Editing an antibody Fv against an HD domain-containing protein from Traorella

The surface this antibody covers on the Traorella HD domain-containing protein is made of helices and their connecting loops, with leucines and aromatic rings lying among charged side chains. All the structures here, and every change in binding, come from computation and have not been confirmed by measurement.

The target sequence is: MKRLERVKSDIFKLYDTIENDFNRQLCRNHHLNVYHEIEKLTDNECLHIAALLHDIGTYLGFRGKHALTSAKFAKEFLEKYHCFNDEELKLIYDVIALHSNKDKVDFYEAELLKQADMNAHHLEDLW

The starting Fv is: VH: EVQLVESGGGLVRPGRSLRLSCTVSGFTSSFFTISWVRQAPGKGLEWISFIISFLDFETKEYAASVKGRFTISRDDSKNIAYLQMNSLKTEDTAVYYCTRKSQGKSGNRIPYGFAVWGQGTTVTVSS VL: DIQMTQSPSSLSASVGDRVTITCRTSQDIENDLAWYQQKPGKAPKLLIFDATNLHTGVPSRFSGSGSGTVFTLTISSLQPEDFAAYYCQQSYDIIYTFGQGTRLEIK

Folding the sequences together gives this model.
Amino acid sequence: MKRLERVKSDIFKLYDTIENDFNRQLCRNHHLNVYHEIEKLTDNECLHIAALLHDIGTYLGFRGKHALTSAKFAKEFLEKYHCFNDEELKLIYDVIALHSNKDKVDFYEAELLKQADMNAHHLEDLW
Amino acid sequence: EVQLVESGGGLVRPGRSLRLSCTVSGFTSSFFTISWVRQAPGKGLEWISFIISFLDFETKEYAASVKGRFTISRDDSKNIAYLQMNSLKTEDTAVYYCTRKSQGKSGNRIPYGFAVWGQGTTVTVSS
Amino acid sequence: DIQMTQSPSSLSASVGDRVTITCRTSQDIENDLAWYQQKPGKAPKLLIFDATNLHTGVPSRFSGSGSGTVFTLTISSLQPEDFAAYYCQQSYDIIYTFGQGTRLEIK
């Protein structure tokens, strides 16, 4: 099984532990929407994985500093697979850690995740 | 309804070890989370550790006052969390509570505030 | 660590009084603040989460306000069962901290 498919399967099992049905669907839909938007922008698998994990910290109960807590937990979550090298983990960490800094310009891959996140929010607002 | 019961408290001499247990009942999710909060006699509340566990993912944190001496863990097949307290000091004398955030049922967001508490177990460290 | 300072440390009040307790934080924590009530020999009870939201079953006489670095807990008409200790707690950082507590005593 591809590592992207393993990560996607496991993280949606985590999101499915949310007891409130509305909140569970909001969580699932937002992460799927960002994932679909990032697929339009890049073939980089690390950014696809980052999209699926970018708000994990909020759903683990750490609402403040959510970009930094999500980056920390995403890295820890991915380390369990033993199939990501240090460069891949750093990229995923850095793009997640920066994704809420919408009023600043950061490195290229970080801007891709920010754009996907903004595009997903615009779609969610229209519906 | 989720219920928490602590056990394992007692009287110990400084430098010794003690293991507390937190038994969780009324819980049916593969997502497991517990915090330990202590209260010294006549003092306020102090958060000391958490564990979050889901499948083979696990993350832990400790307050500086206990880091390196205390270890939080979970029995892999049970809804029991442990707090292993090594190198106990007299200032570790306290009532120890296990607690967890609410996961919300009535439209509330994902985990907020420590809504579920055990009744506490007393640890006395005295020469 | 984020320091949490409550004021007053203690106060005396009568049934029916309006009471306000303040929590000040050493840094901006947005709205990631909770309030707890604790009676002697009992575990704490969650009253308020996210600065302003009442936890299920908490009487409407309790309210929370504030954001950033200053937060208040208000009891609009004090009842006999409200004489207890009160604690604020931040969950903005991974390392949680509580205020030192406020004892509310009957006059």

Binder residues carry H: or L: for the heavy or light chain, and target residues have no prefix. Numbering is sequential along each chain. At the start, CDR-H1 and CDR-H2 cover helical residues including Leu14, Thr17, Leu60 and Phe73. Both chains meet around Phe62, while CDR-H3 reaches Asn23 and Tyr59.

The first candidate has leucine in place of H:Ile110, a CDR-H3 residue resting on Tyr59. When you put this leucine into the binder, predicted affinity rises, and the candidate becomes the running best. Leucine keeps Tyr59 and also reaches Arg63. The two side chains are isomers, so the gain probably comes from shape.

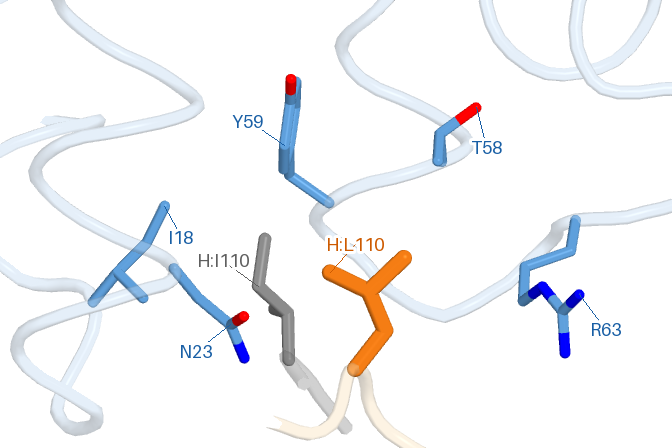
Leucine (orange) in place of H:Ile110 (gray), with target residues including Tyr59 and Arg63 in blue. Throughout, dashed lines are the polar contacts of just the one model drawn; a bond that most other predictions lack is treated as absent in the text.

Next comes glycine in place of H:Arg109, whose backbone hydrogen-bonds to Asn23. The edit has essentially no effect on predicted binding and is not kept. Glycine only grazes Ile18, Asn20 and Asn23, which suggests that the arginine and its backbone bond add little on balance.

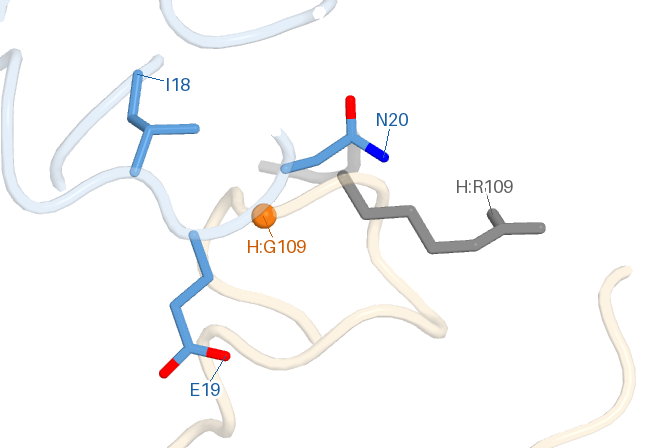
Glycine in place of H:Arg109 near Ile18, Glu19 and Asn20, with the old binder laid onto the new pose.

One candidate pairs phenylalanine in place of H:Tyr112, which has no stable target contact, with leucine in place of L:Asp32, which hydrogen-bonds from CDR-L1 to the Gly64 backbone. Computed affinity stands above that of the running best, and both edits are carried forward. H:Phe112 stays off the target, L:Leu32 lies against Arg63, and H:Leu110 picks up Thr58. Leucine may suit the aliphatic stem of Arg63, though the two edits cannot be credited separately.

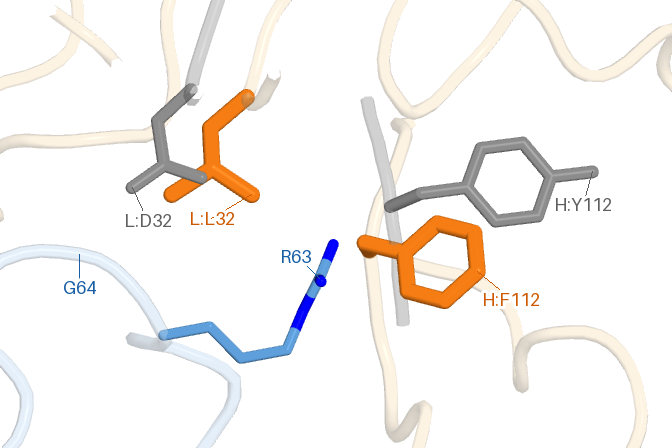
Leucine in place of L:Asp32 and phenylalanine in place of H:Tyr112, with Arg63 and Gly64.

In CDR-H1, arginine goes in place of H:Thr33, which makes no lasting contact with the target. With it in the binder, predicted affinity falls, so threonine stays. The arginine merely brushes Leu60, and H:Phe54 loses Lys13. A long, charged side chain probably fits poorly beside this nonpolar patch.

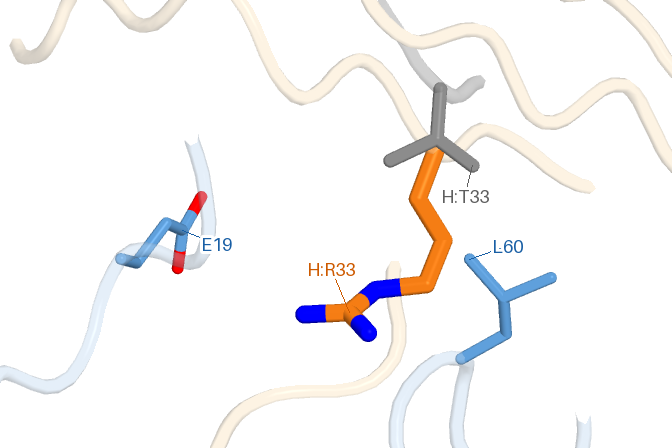
Arginine in place of H:Thr33, with Glu19 and Leu60.

Tyrosine in place of H:Phe50, which sits on Phe62, comes with glutamate in place of L:Leu32, which sits on Arg63. The pair weakens modelled binding and is dropped. Tyrosine keeps Phe62, and glutamate touches Gly64 and forms a salt bridge with Arg63, but heavy-chain rings lose contact with Lys13, Leu14 and Leu60. Burying either new polar group could be costly, and the salt bridge is not enough to offset the loss.

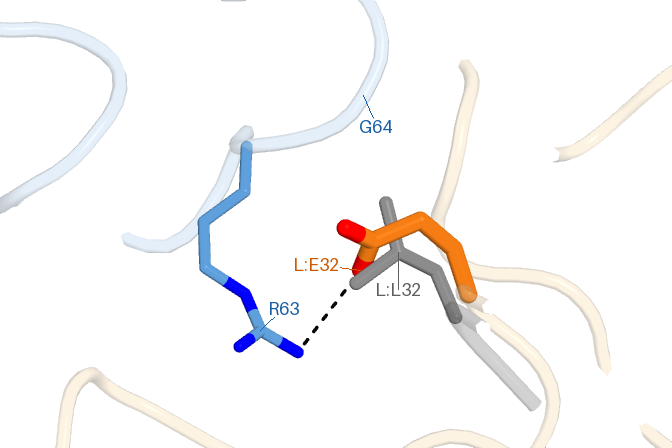
Glutamate in place of L:Leu32, with Arg63 and Gly64.

Glycine in place of H:Arg109 returns on the updated running best, where the arginine backbone still bonds to Asn23. Predicted affinity stands about level, and arginine is retained. Glycine again only skims Ile18, Asn20 and Asn23, so this position appears permissive.

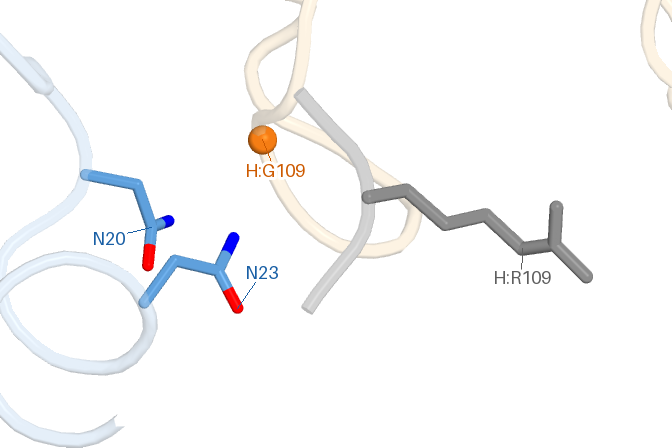
Glycine in place of H:Arg109 near Asn20 and Asn23, with the old binder laid onto the new pose.

In CDR-L3, arginine goes in place of L:Tyr96, one of the residues surrounding Phe62. When you make this edit, expected affinity holds, and the running best is unchanged. Arginine still lies against Phe62 and adds a hydrogen bond to the Gly61 backbone, perhaps making up for the missing ring.

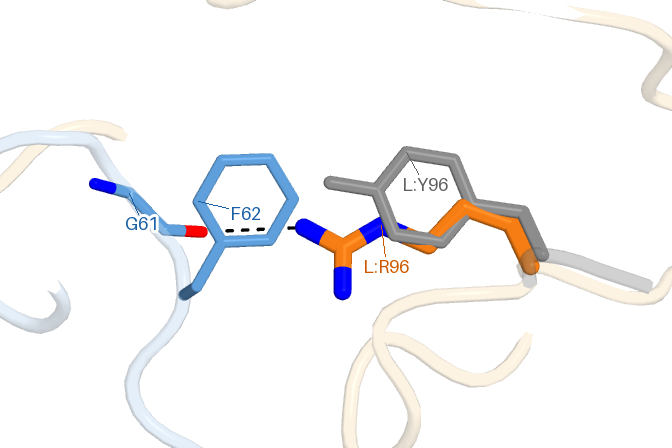
Arginine in place of L:Tyr96, with Gly61 and Phe62.

Another candidate has arginine in place of H:Thr59, a CDR-H2 residue that touches Phe73 and hydrogen-bonds to Glu76. This greatly weakens predicted binding and is discarded. Arginine keeps Phe73 and forms a salt bridge with Glu76, but it also presses its positive charge close to Lys72. Elsewhere, H:Phe31 loses Leu14 and Thr17, and H:Phe57 loses Leu60. Repulsion and crowding plausibly outweigh the new ion pair.

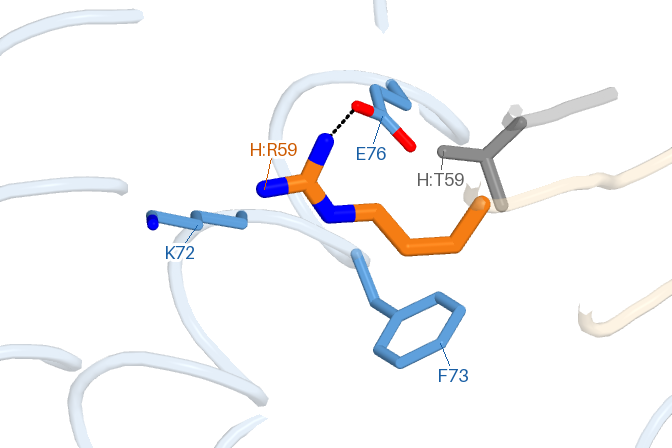
Arginine in place of H:Thr59, with Lys72, Phe73 and Glu76.

Valine in place of H:Phe31, whose ring spans Leu14, Thr17, Tyr59 and Leu60, is combined with glycine in place of H:Arg109, a backbone partner of Asn23. Computed affinity stands about level with that of the running best, and neither edit is kept. Valine reaches only Thr17, and glycine gives up the bond. New packing, including H:Phe57 on Phe73, may compensate.

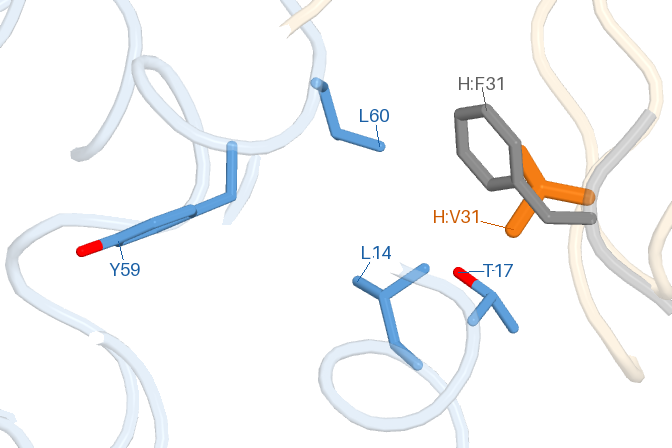
Valine in place of H:Phe31, with Leu14, Thr17, Tyr59 and Leu60.

The same valine in place of the broadly packed H:Phe31 is then paired with aspartate in place of L:Asn31, which has no regular target partner. With both in the binder, predicted affinity holds, and the running best stands. Valine again keeps only Thr17, and the aspartate finds no partner either. The ring seems to matter less than its footprint suggests.

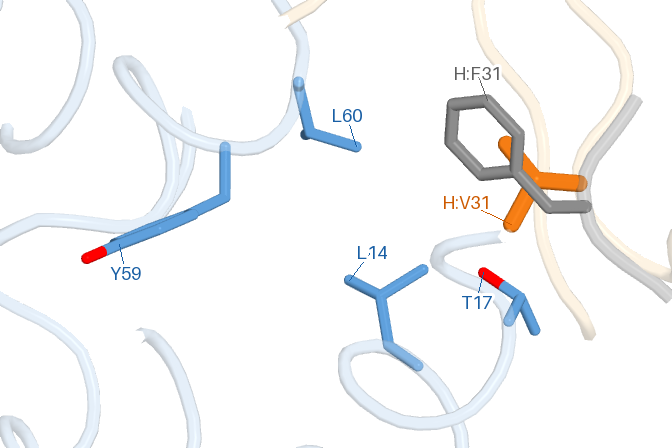
Leu14, Thr17, Tyr59 and Leu60, shown with valine in place of H:Phe31.

Aspartate in place of H:Gly107, whose backbone bonds to Asn23, accompanies phenylalanine in place of L:Leu32, the residue against Arg63. Together they have no clear effect on modelled binding and are set aside. The aspartate has no settled contact, while phenylalanine covers Arg63 and Gly64. A larger nonpolar group therefore looks acceptable beside this loop.

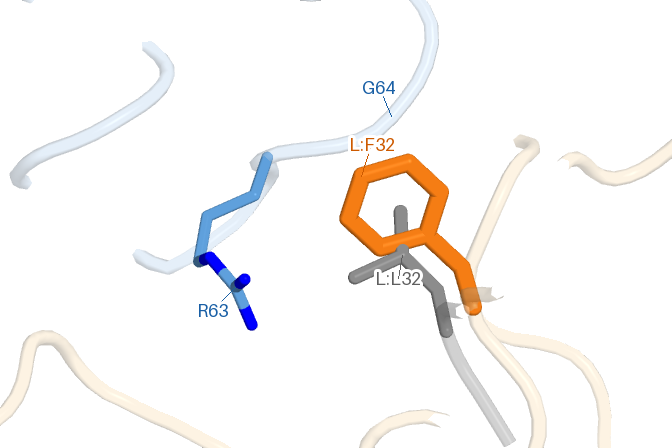
Phenylalanine in place of L:Leu32, with Arg63 and Gly64.

Phenylalanine in place of L:Tyr96 removes the hydroxyl from a ring that meets Phe62. Expected affinity stands roughly level with that of the running best, so tyrosine remains. The Phe62 contact survives, as it does with arginine, and the hydroxyl appears dispensable.

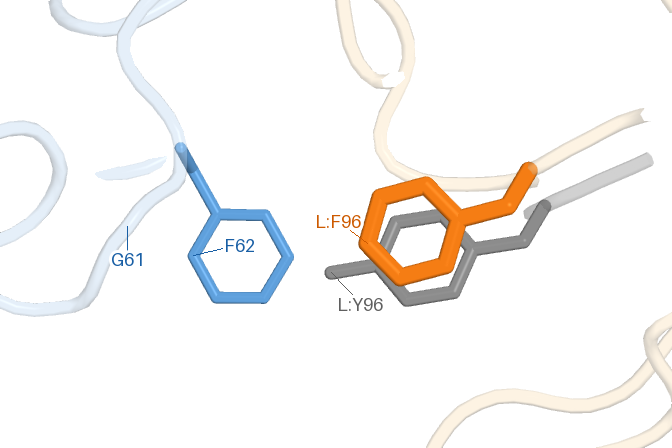
Phenylalanine in place of L:Tyr96, with Gly61 and Phe62.

Now valine in place of H:Phe31, over the Leu14 and Leu60 patch, joins aspartate in place of H:Gly107, which bonds to Asn23. When you put both into the binder, computed affinity holds, and neither is adopted. Valine touches only Thr17, and the aspartate backbone bonds to Asn20. This stretch of CDR-H3 seems able to change partners at little cost.

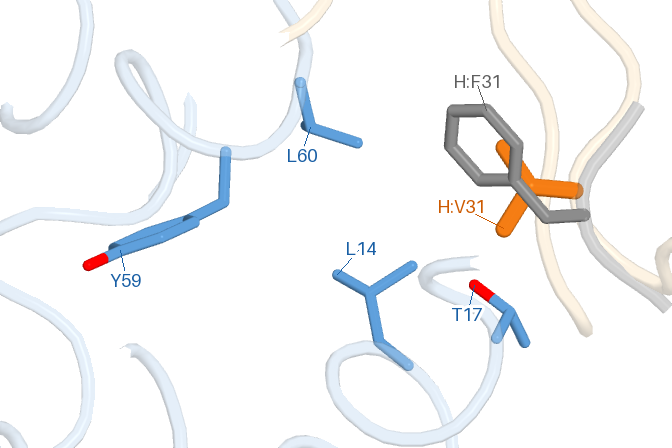
Valine in place of H:Phe31, drawn alongside Leu14, Thr17, Tyr59 and Leu60.

In CDR-L2, phenylalanine goes in place of L:Asp50, which forms a salt bridge with Arg63. The edit weakens predicted binding, and aspartate is retained. The ring finds no stable contact, while H:Ile52 and H:Phe57 both lose Leu60. The simplest reading is that Arg63 loses its countercharge and gets nothing in return.

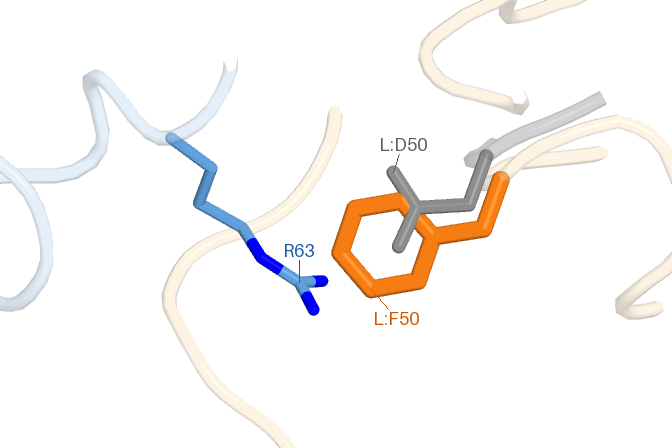
Phenylalanine in place of L:Asp50, with Arg63.

Two CDR-H2 edits come together: tryptophan in place of H:Phe50, which contacts Phe62, and aspartate in place of H:Phe54, which lies across Lys13, Leu14 and Thr17. Modelled affinity stands about level with that of the running best, which stays as it is. Tryptophan reaches both Phe62 and Phe73. Aspartate loses Lys13 but keeps the other two and hydrogen-bonds to Thr17. Each edit may be neutral, or their effects may cancel.

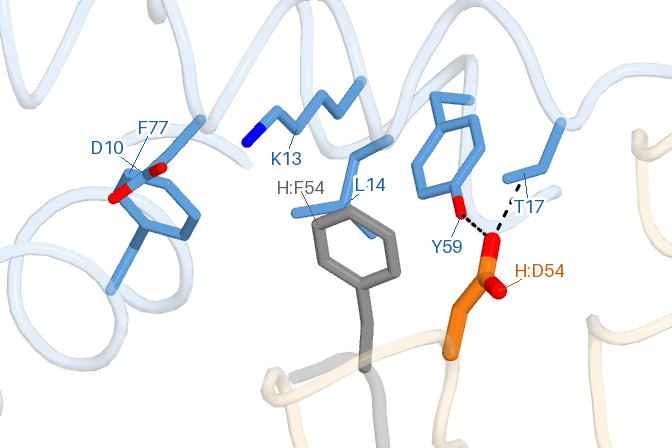
Aspartate in place of H:Phe54, with target residues including Lys13, Leu14 and Thr17.

Histidine is tried in place of H:Thr59, the partner of Phe73 and Glu76. With it in the binder, predicted affinity holds, and threonine is kept. Histidine preserves the Glu76 hydrogen bond and lies against Lys72 and Phe73. Since this larger, mostly neutral residue is tolerated, arginine's trouble is probably its charge or its length.

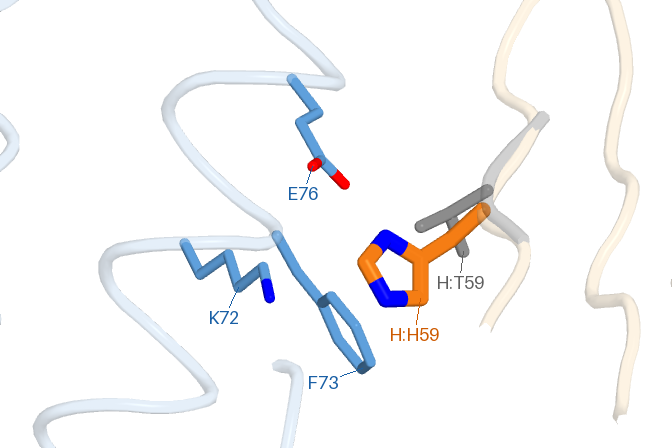
Histidine in place of H:Thr59, with Lys72, Phe73 and Glu76.

Isoleucine in place of H:Lys101, which hydrogen-bonds from CDR-H3 to the Gly61 backbone, is paired with serine in place of L:Leu32, which leans on Arg63. The edits weaken computed binding and are dropped. Isoleucine touches Gly61 without the bond, and serine still meets Arg63. New light-chain backbone bonds form to Gly64 and Lys65, while CDR-H3 loses contacts with Asn23 and Thr58. The missing lysine bond, the smaller nonpolar surface of serine, or both could be responsible.

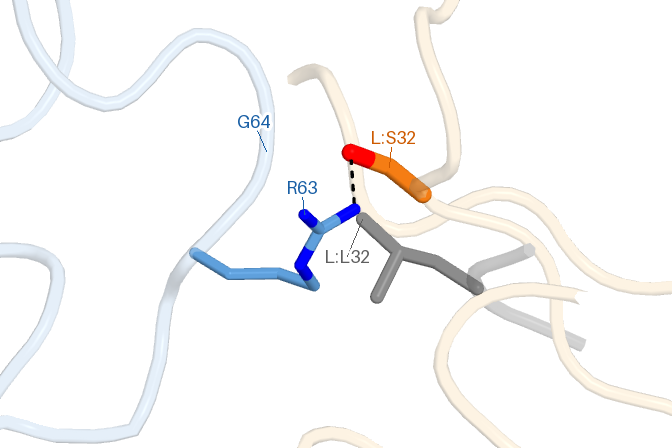
Serine in place of L:Leu32, with Arg63 and Gly64.

The best design overall carries leucine in place of H:Ile110, phenylalanine in place of H:Tyr112 and leucine in place of L:Asp32. It is predicted to bind far better than the starting Fv, with moderate confidence in the modelled interface.

Its sequence is: VH: EVQLVESGGGLVRPGRSLRLSCTVSGFTSSFFTISWVRQAPGKGLEWISFIISFLDFETKEYAASVKGRFTISRDDSKNIAYLQMNSLKTEDTAVYYCTRKSQGKSGNRLPFGFAVWGQGTTVTVSS VL: DIQMTQSPSSLSASVGDRVTITCRTSQDIENLLAWYQQKPGKAPKLLIFDATNLHTGVPSRFSGSGSGTVFTLTISSLQPEDFAAYYCQQSYDIIYTFGQGTRLEIK

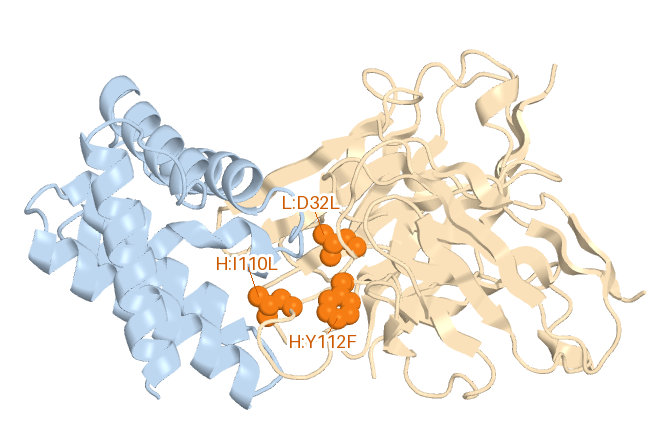
The whole final complex, with the target pale blue, the binder pale orange and the side chains that differ from the start as orange spheres.

The predictions favor a binder that surrounds Phe62 with largely nonpolar side chains, here H:Phe50, H:Ile52, L:Ile94 and L:Tyr96, and covers the neighbouring helices with residues such as H:Phe57. They prefer leucine to isoleucine at H:110, against Thr58 and Tyr59. Arg63 seems best served by an acid at L:50 and a hydrophobic residue at L:32, although L:32 is never edited alone. A compact, neutral hydrogen-bonding residue suits H:59, and the bond from H:Lys101 to Gly61 may be worth preserving. The salt bridges from H:Glu61 to Lys72 and from L:Asp93 to Lys65 are present in both the starting and final designs but go untested.

There is latitude at H:31, H:107, H:109 and L:96, where the candidates tried bring no predicted gain or loss. What the predictions disfavor is arginine at H:33 and especially at H:59, trading the acid at L:50 for a ring and, less certainly, a polar residue at L:32. Both candidates whose new side chain forms a salt bridge also lose packing elsewhere and are predicted to bind less well, so an added charge pair should be judged by its effect on the whole interface.